# Questions for an Antibody at an Acidic Surface

The target is the large polyvalent protein associated domain-containing protein from Paenibacillaceae, perhaps one domain of it.

Target sequence: MADKRWSYNPKPVKLGATDKSRLEAAVKQAVTASPELTQRVHRVEVKAGRIYLYCLHEQFGWDDPEAQFIKPLIEGKYAEFPMARITLFDTHGDKCEAAFQRHTGQWVSLYEGNVTECLGFIEEDNQWFL

Starting antibody, heavy and light chains, each numbered sequentially: VH: EVQLQQSGPVLVKPGASVKISCKASGYTSNSFIIHWVRQSNGKSLEWIGRIFSRSGSTSYKHNFKDKASLTVDKSSSTAYMELHSLTSEDSAVYYCARTLLHYWGQGTTLTVSS VL: QAVVTQESALTTSPGETVTLTCRSSTGAVGDRHRANWVQEKPDHLFTGLIAGTEERLPGVPARFSGSLIGDKAALTITGAQTEDEAIYFCALQHDSLNVFGGGTKLTVL

This is the structural model for those sequences.
Amino acid sequence: MADKRWSYNPKPVKLGATDKSRLEAAVKQAVTASPELTQRVHRVEVKAGRIYLYCLHEQFGWDDPEAQFIKPLIEGKYAEFPMARITLFDTHGDKCEAAFQRHTGQWVSLYEGNVTECLGFIEEDNQWFL
Amino acid sequence: EVQLQQSGPVLVKPGASVKISCKASGYTSNSFIIHWVRQSNGKSLEWIGRIFSRSGSTSYKHNFKDKASLTVDKSSSTAYMELHSLTSEDSAVYYCARTLLHYWGQGTTLTVSS
Amino acid sequence: QAVVTQESALTTSPGETVTLTCRSSTGAVGDRHRANWVQEKPDHLFTGLIAGTEERLPGVPARFSGSLIGDKAALTITGAQTEDEAIYFCALQHDSLNVFGGGTKLTVL
Repeated sequence: MADKRWSYNPKPVKLGATDKSRLEAAVKQAVTASPELTQRVHRVEVKAGRIYLYCLHEQFGWDDPEAQFIKPLIEGKYAEFPMARITLFDTHGDKCEAAFQRHTGQWVSLYEGNVTECLGFIEEDNQWFL
Repeated sequence: EVQLQQSGPVLVKPGASVKISCKASGYTSNSFIIHWVRQSNGKSLEWIGRIFSRSGSTSYKHNFKDKASLTVDKSSSTAYMELHSLTSEDSAVYYCARTLLHYWGQGTTLTVSS
Repeated sequence: QAVVTQESALTTSPGETVTLTCRSSTGAVGDRHRANWVQEKPDHLFTGLIAGTEERLPGVPARFSGSLIGDKAALTITGAQTEDEAIYFCALQHDSLNVFGGGTKLTVL
């Protein structure tokens, strides 16, 4: 029986420790070399075949002694949010996709390219990666 | 708001080359991707290619790779498409569009006439 | 090489729901075939409506939605309005290339 349901759901590549470290260093270097990304990106994390770029947002009520936050604030007033995610489908980063996260937590893929092209898409001034 | 402004209409003879510009404004980043598309006879759209401003990386549809050359001037936020060896079949309206095809230039009419 | 197929024309009435479809000759539209929907209004006014198959672009009215229906990308207009009379193109991204469909002329009577 042919099943025509949406079942195509490619999995990220499995990265060994050496490839993970190399990729993380390369992406950190690319972020540092970009004034636009340096201003927005607080942290880079490579995890389970994905590259996460995190930004900081000042949290309302950070100076309220009665406020309770789900996570400890960074520098006493910021929360860290994933601004972008790049999913890798090969160890060299030749086939990737770039996604943003909806406020509901869902990731939406908008662009397909190599790692460099995905970083350039994220760097582009648009409302998806604020 | 991002706006894409294209150069004006062009009338040339067969065999000529032309260069069409697409200037982005409302941008705060010097990294952008511009697609080029043409519309012939007011009907079908053909994707020509795209250029990534940061690296100059280009991709072309196969039938346009010897017809079109894409470049970018990062300092002026302007993308260019040069069209070579023009024939009457190249008469069309040429558009530039942003990465997600969400914002389009106003179009540049190219007329190739003997 | 892929051929992208759309209905050539559809007619609807104000207040009705209409769905436009977009299919690829190379197989089912999916995560690897990002679908974009573009509207052409008179005087060559092009505006993007949907990217990433389902994501409504900024400023696009909520009546426009993108989805997957079976093996096709779909644009649904819920409660069509007279100003929605236009030509609607889909573009499918595959291997970093884009292929446009032939466009659907939507008439709203």

Every structure and binding result described here is computed by a model; none has been measured.

## The heavy-chain loops and the light chain's second loop

Heavy S29 packs against target E124, heavy S57 only grazes target E117, and light E55 packs on target F100 and L110 while forming a salt bridge with target R102. Sort heavy S29R/S57K with light E55Q into one of three bins: stronger binder, weaker binder, or no change.

Weaker binder, the model predicts, so the starting design stays the current lead. No dependable pose emerges, so new contacts can't be read. E55Q does remove the charge that pairs with target R102, a likely cost, but the three swaps aren't separated.

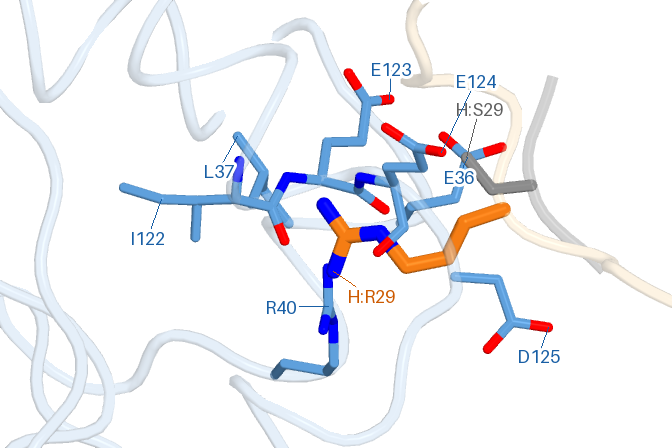
Heavy S29R laid onto the earlier design's pose, with the old side chain gray, the new one orange and target residues, including E123, E124 and D125, blue. Here and below, any dashes link polar atoms that lie close in one sampled model; a bond that most other predictions lack is treated as absent in the text.

Heavy F32 sits at the edge of target E124. Heavy T99 packs on target Y111 and F121 and hydrogen-bonds to E124, while heavy L100 packs on target L110, F121 and W128. Does heavy F32Q/T99V/L100F sacrifice predicted binding strength?

Yes, a great deal of it, and the current lead is unchanged. The model can't place this mutant reliably. Valine can't replace threonine's side-chain hydrogen bond, which may contribute, though the loss belongs to the trio.

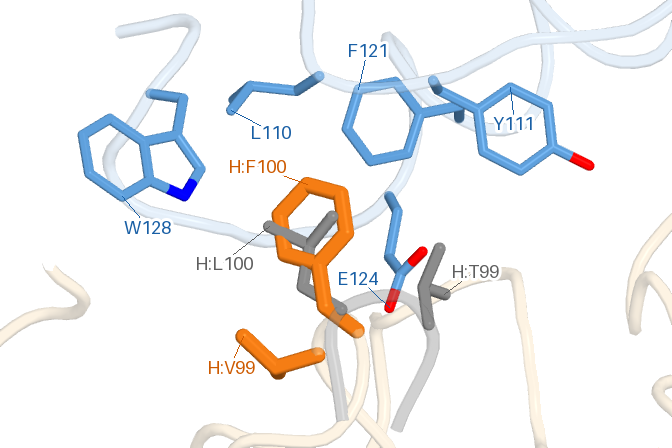
Heavy L100F and T99V laid onto the earlier design's pose, near target L110, Y111, F121, E124 and W128.

Heavy G26 has no lasting target contact. Heavy R98 forms a salt bridge with target E124 and hydrogen-bonds to the backbone of D125, and light G52 lies just within reach of target S109 and L110. I'm curious whether heavy G26N/R98Y with light G52F is expected to leave the target bound more firmly than the current lead does.

No, far less firmly, so the lead holds. Again there is no trustworthy pose to inspect. R98Y gives up a positive charge facing target E124, a plausible part of the problem, while G52F puts a bulky ring where there was no side chain.

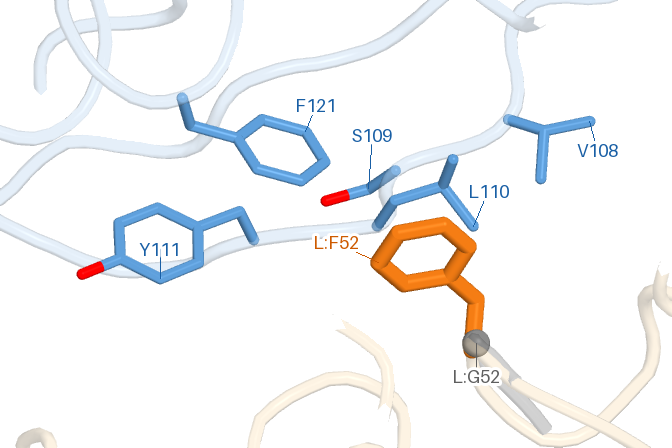
Light G52F laid onto the earlier design's pose, near target V108, S109, L110, Y111 and F121.

## The third loops and the acidic edge

Heavy T99 still packs on target Y111 and F121 and hydrogen-bonds to E124. Light G30 touches nothing steadily, and light S96 is only near target E112 and G113. What is the net effect on predicted binding when the current lead takes on heavy T99L with light G30T/S96G?

A net gain, and this mutant becomes the current lead. Heavy L99 now packs on target E124, light T30 just reaches S7, and light G96 makes a backbone hydrogen bond to E112. Heavy R98 loses its bond to the D125 backbone. Leucine's larger nonpolar surface may help, but the swaps share the credit.

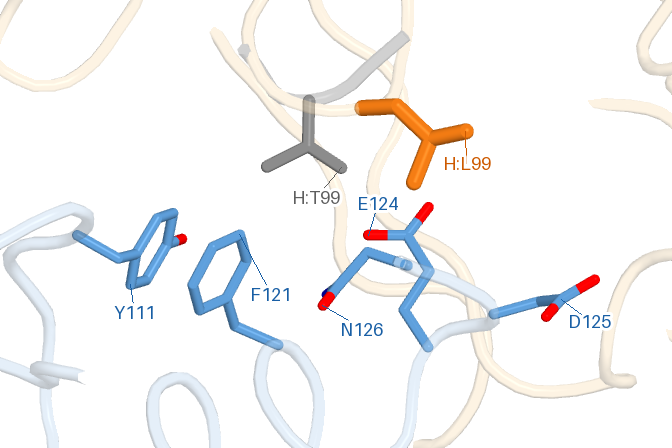
Heavy T99L near target Y111, F121, E124, D125 and N126.

Heavy F32 packs on target E124, heavy R54 forms a salt bridge with target E123, and light L57 packs on target W128. If the binder carried heavy F32Y/R54K with light L57E, would its predicted binding get stronger?

Yes, it would, and the mutant is carried forward as the current lead. Heavy Y32 keeps its place on target E124, and heavy K54 pairs with both E36 and E123. Light E57 is left only near Q127 and W128, and heavy I33 loses its packing on Y111. The extra charge pairing at K54 is a reasonable, unproven explanation.

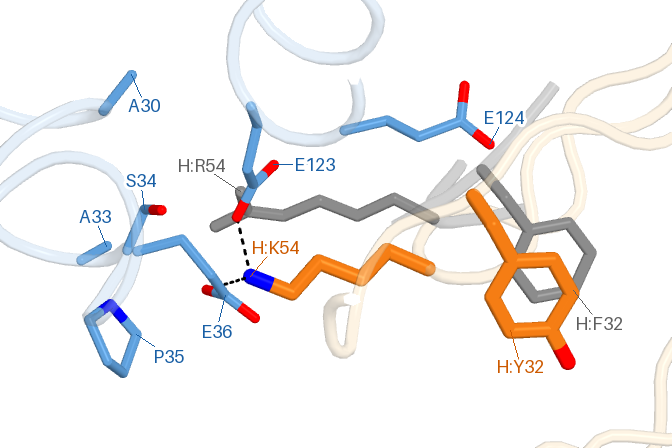
Heavy R54K and F32Y near target residues including S34, E36, E123 and E124.

## Heavy position 52 and the light chain's first loop

Heavy F52 packs on target Y111, E117 and G120. Light D31 skirts target R5, S7 and Y8, while light R32 packs on target Y8, P10 and F89 and forms a salt bridge with E97. Is the mutant with heavy F52L and light D31E/R32G a weaker or stronger predicted partner for the target?

Much weaker, it appears, and the current lead survives. Its pose can't be trusted in detail. R32G removes both a broad packing surface and the charge facing target E97, which makes it a suspect, not a proven cause.

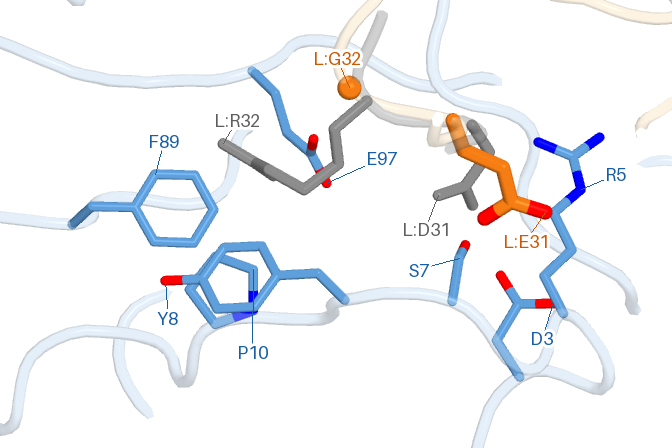
Light R32G and D31E laid onto the earlier design's pose, near target residues including Y8, P10, F89 and E97.

Now F52L and D31E return without R32G. Heavy F52 and light D31 have the contacts just described, and heavy H102 has no steady one. Sort heavy F52L/H102R with light D31E into a bin: stronger binder, weaker binder, or no change.

Stronger binder, by prediction, and the new current lead. Heavy L52 packs on target T116, and heavy R102 packs on W128 and forms a salt bridge with D125. Light E31 has no steady contact. Heavy L100 loses its packing on L110 and F121, while heavy I33 and R50 gain packing on E117, and H35 on Y111. The new charge pair at R102 may help; F52L and D31E are at least tolerated here.

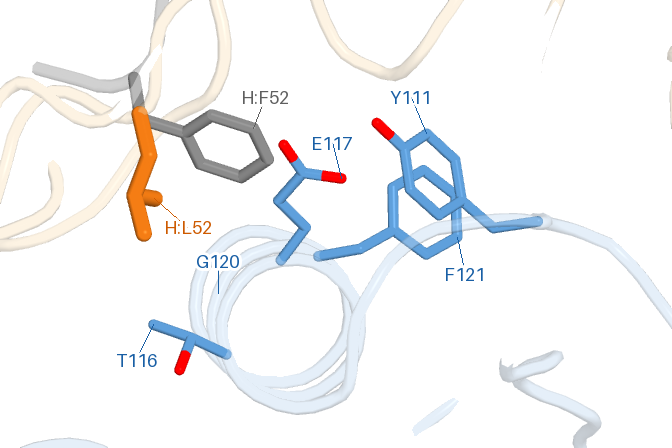
Heavy F52L near target Y111, T116, E117, G120 and F121.

## The central arginines and the heavy-chain core

Heavy S31 packs on target E123, and heavy R102 pairs with D125 and packs on W128. Light R34 forms salt bridges with target E97 and E112, hydrogen-bonds to S109 and packs along the strand from S109 to E112. Does heavy S31T/R102A with light R34K sacrifice predicted strength?

Yes, severely, and the lead stays put. Heavy T31 gains a hydrogen bond to target E123, but heavy A102 touches nothing steadily. Light K34 keeps its packing and its E97 salt bridge, yet loses the one to E112 and the bond to S109. Fewer charge pairs probably hurt, though A102 and K34 can't be told apart.

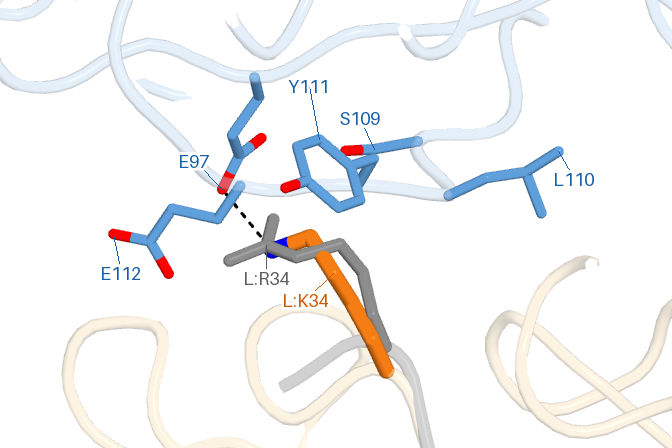
Light R34K near target E97, S109, L110, Y111 and E112.

Heavy Y27 hydrogen-bonds to the backbone of target E124, heavy H35 packs on target Y111, and light R56 is merely close to W128. Would heavy Y27V/H35W with light R56M be expected to hold the target more firmly than the current lead?

No, far less firmly, so the lead remains. The model offers no clear placement. Valine's side chain can't make tyrosine's hydrogen bond, and tryptophan is much larger than histidine; either change could contribute.

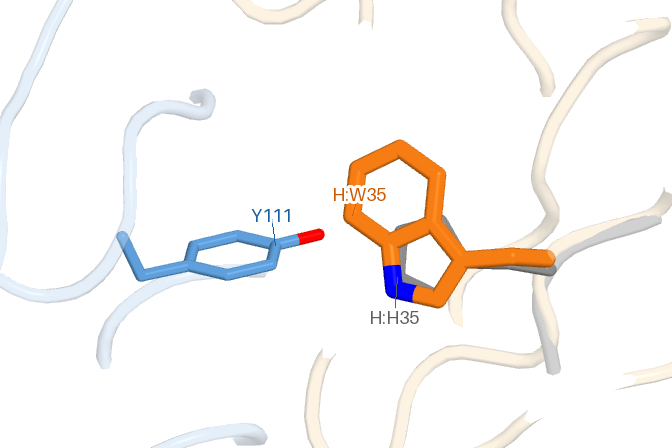
Heavy H35W laid onto the earlier design's pose, near target Y111.

Heavy N30 hydrogen-bonds to target E36 through both backbone and side chain. Heavy I33 packs on target Y111, E117 and F121 and makes a backbone hydrogen bond to E124, and heavy L52 packs on T116. What is the net predicted effect of heavy N30W/I33V/L52R?

A large net loss, and the current lead is kept. With no settled pose, the contacts don't explain which swap matters. All three alter side chains that were in use.

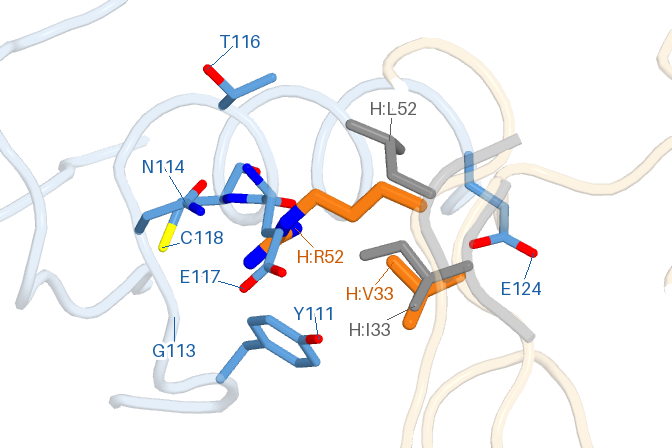
Heavy I33V and L52R laid onto the earlier design's pose, near target residues including Y111, T116, E117 and E124.

Heavy S31 packs on target E123, heavy L52 on T116, and heavy K54 forms a salt bridge with E123. If the binder carried heavy S31N/L52G/K54R, would its predicted binding get stronger?

No, it would weaken greatly, leaving the lead in place. The interface can't be modelled with confidence. K54R preserves the positive charge, whereas L52G removes the side chain that packs on target T116, perhaps the costlier change.

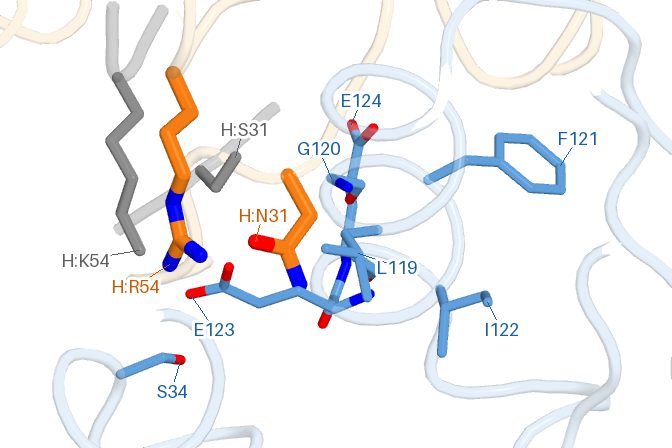
Heavy S31N and K54R laid onto the earlier design's pose, near target residues including G120, E123 and E124.

Heavy H35 packs on target Y111, heavy L52 on T116, and heavy R98 both packs on and forms a salt bridge with E124. Is the heavy H35V/L52S/R98K mutant a weaker or stronger predicted partner?

Far weaker, it appears, and the lead is retained. No convincing pose results. R98K keeps its charge, so charge alone doesn't account for the drop; H35V loses an aromatic ring and L52S nonpolar surface, but the blame stays shared.

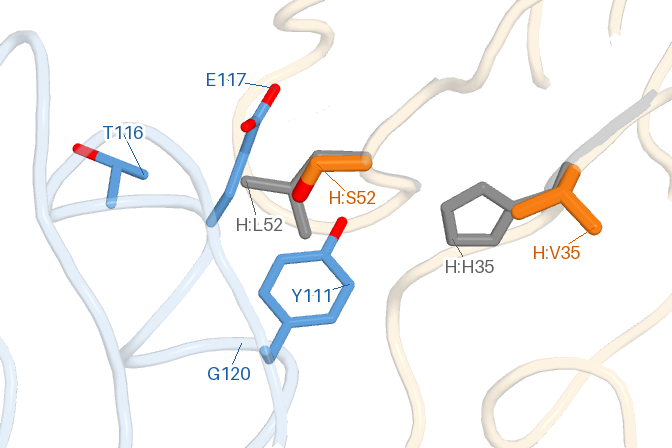
Heavy L52S and H35V laid onto the earlier design's pose, near target Y111, T116, E117 and G120.

## From heavy R102 to the light chain's third loop

Heavy R102 pairs with target D125 and packs on W128. Light R32 hydrogen-bonds to target N9 and forms a salt bridge with E97, and light G96 makes a backbone hydrogen bond to E112. Which bin suits heavy R102Y with light R32G/G96S: stronger, weaker, or no change?

Much weaker, by prediction, so the lead stands. Heavy Y102 and light G32 have no steady contacts, although light S96 keeps the backbone bond. The pose shifts, and heavy N30, I33 and H35 each lose a contact. Losing two positive charges that face target acids is a likely factor.

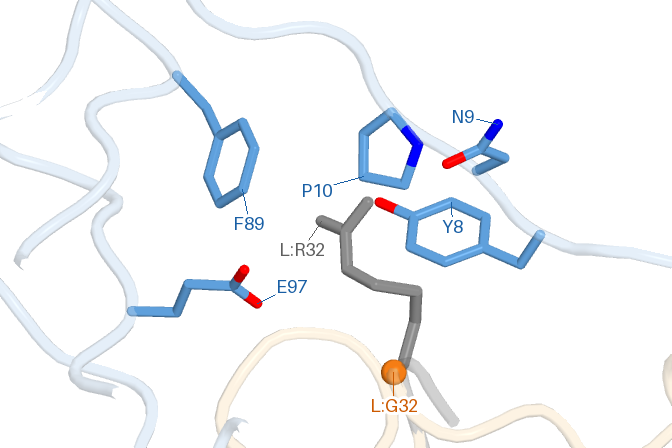
Light R32G near target Y8, N9, P10, F89 and E97.

Heavy S55 and light N98 have no steady target contact, while light D95 sits at the margin of target E112. Does heavy S55T with light D95N/N98W sacrifice predicted strength?

No, strength improves, and this mutant takes over as the current lead. Light N95 hydrogen-bonds to target K95, and light Q93 now packs on E112. Heavy T55 barely reaches T116, light W98 still has no steady contact, and heavy R98 loses its packing on E124. Removing a negative charge near target E112 probably eases repulsion, though the swaps aren't isolated.

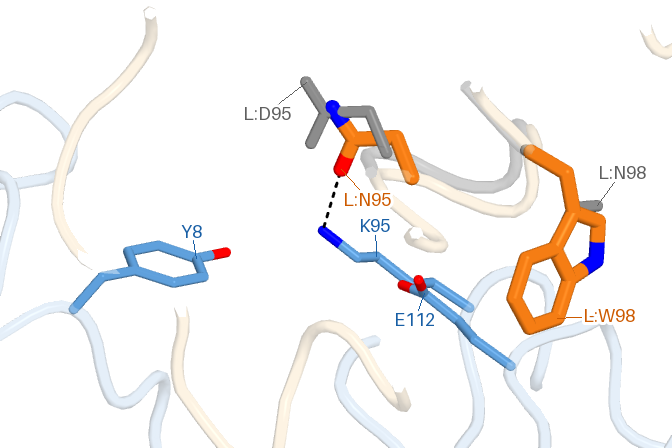
Light D95N and N98W near target Y8, K95 and E112.

That last mutant is the overall best, predicted to bind far better than the starting design.

Final antibody, heavy and light chains: VH: EVQLQQSGPVLVKPGASVKISCKASGYTSNSYIIHWVRQSNGKSLEWIGRILSKTGSTSYKHNFKDKASLTVDKSSSTAYMELHSLTSEDSAVYYCARLLLRYWGQGTTLTVSS VL: QAVVTQESALTTSPGETVTLTCRSSTGAVTERHRANWVQEKPDHLFTGLIAGTEEREPGVPARFSGSLIGDKAALTITGAQTEDEAIYFCALQHNGLWVFGGGTKLTVL

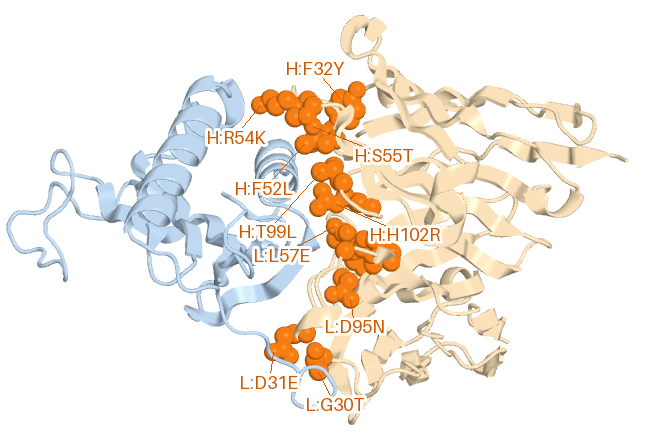
The whole final complex, with the target pale blue, the binder pale orange and the side chains that differ from the start shown as orange spheres.

## What this target wants from a binder

Which positions carry the interface? The predictions favor positive side chains facing the target's many acids: heavy R50 toward E117, K54 toward E123, R98 toward E124 and R102 toward D125, with light R32 toward E97 and R34 toward E97 and E112. Arginine looks the safest choice at heavy 98 and 102 and light 32 and 34, since every replacement tried from those arginines came in a losing mutant, always with company. Heavy 54 appears in leads as either arginine or lysine.

What belongs between the charges? Nonpolar side chains at heavy 33, 52, 99 and 100, and histidine at heavy 35 against target Y111. At heavy 52, phenylalanine and leucine both appear in leads, while arginine, glycine and serine appear only in losing trios.

What should be avoided? Acids near target E112, as the light D95N result hints. Acids aren't wrong everywhere, though: light E55 pairs with target R102, and the mutant that neutralizes it is predicted to be weaker. Because every mutant combines three swaps, these are leanings, not proofs.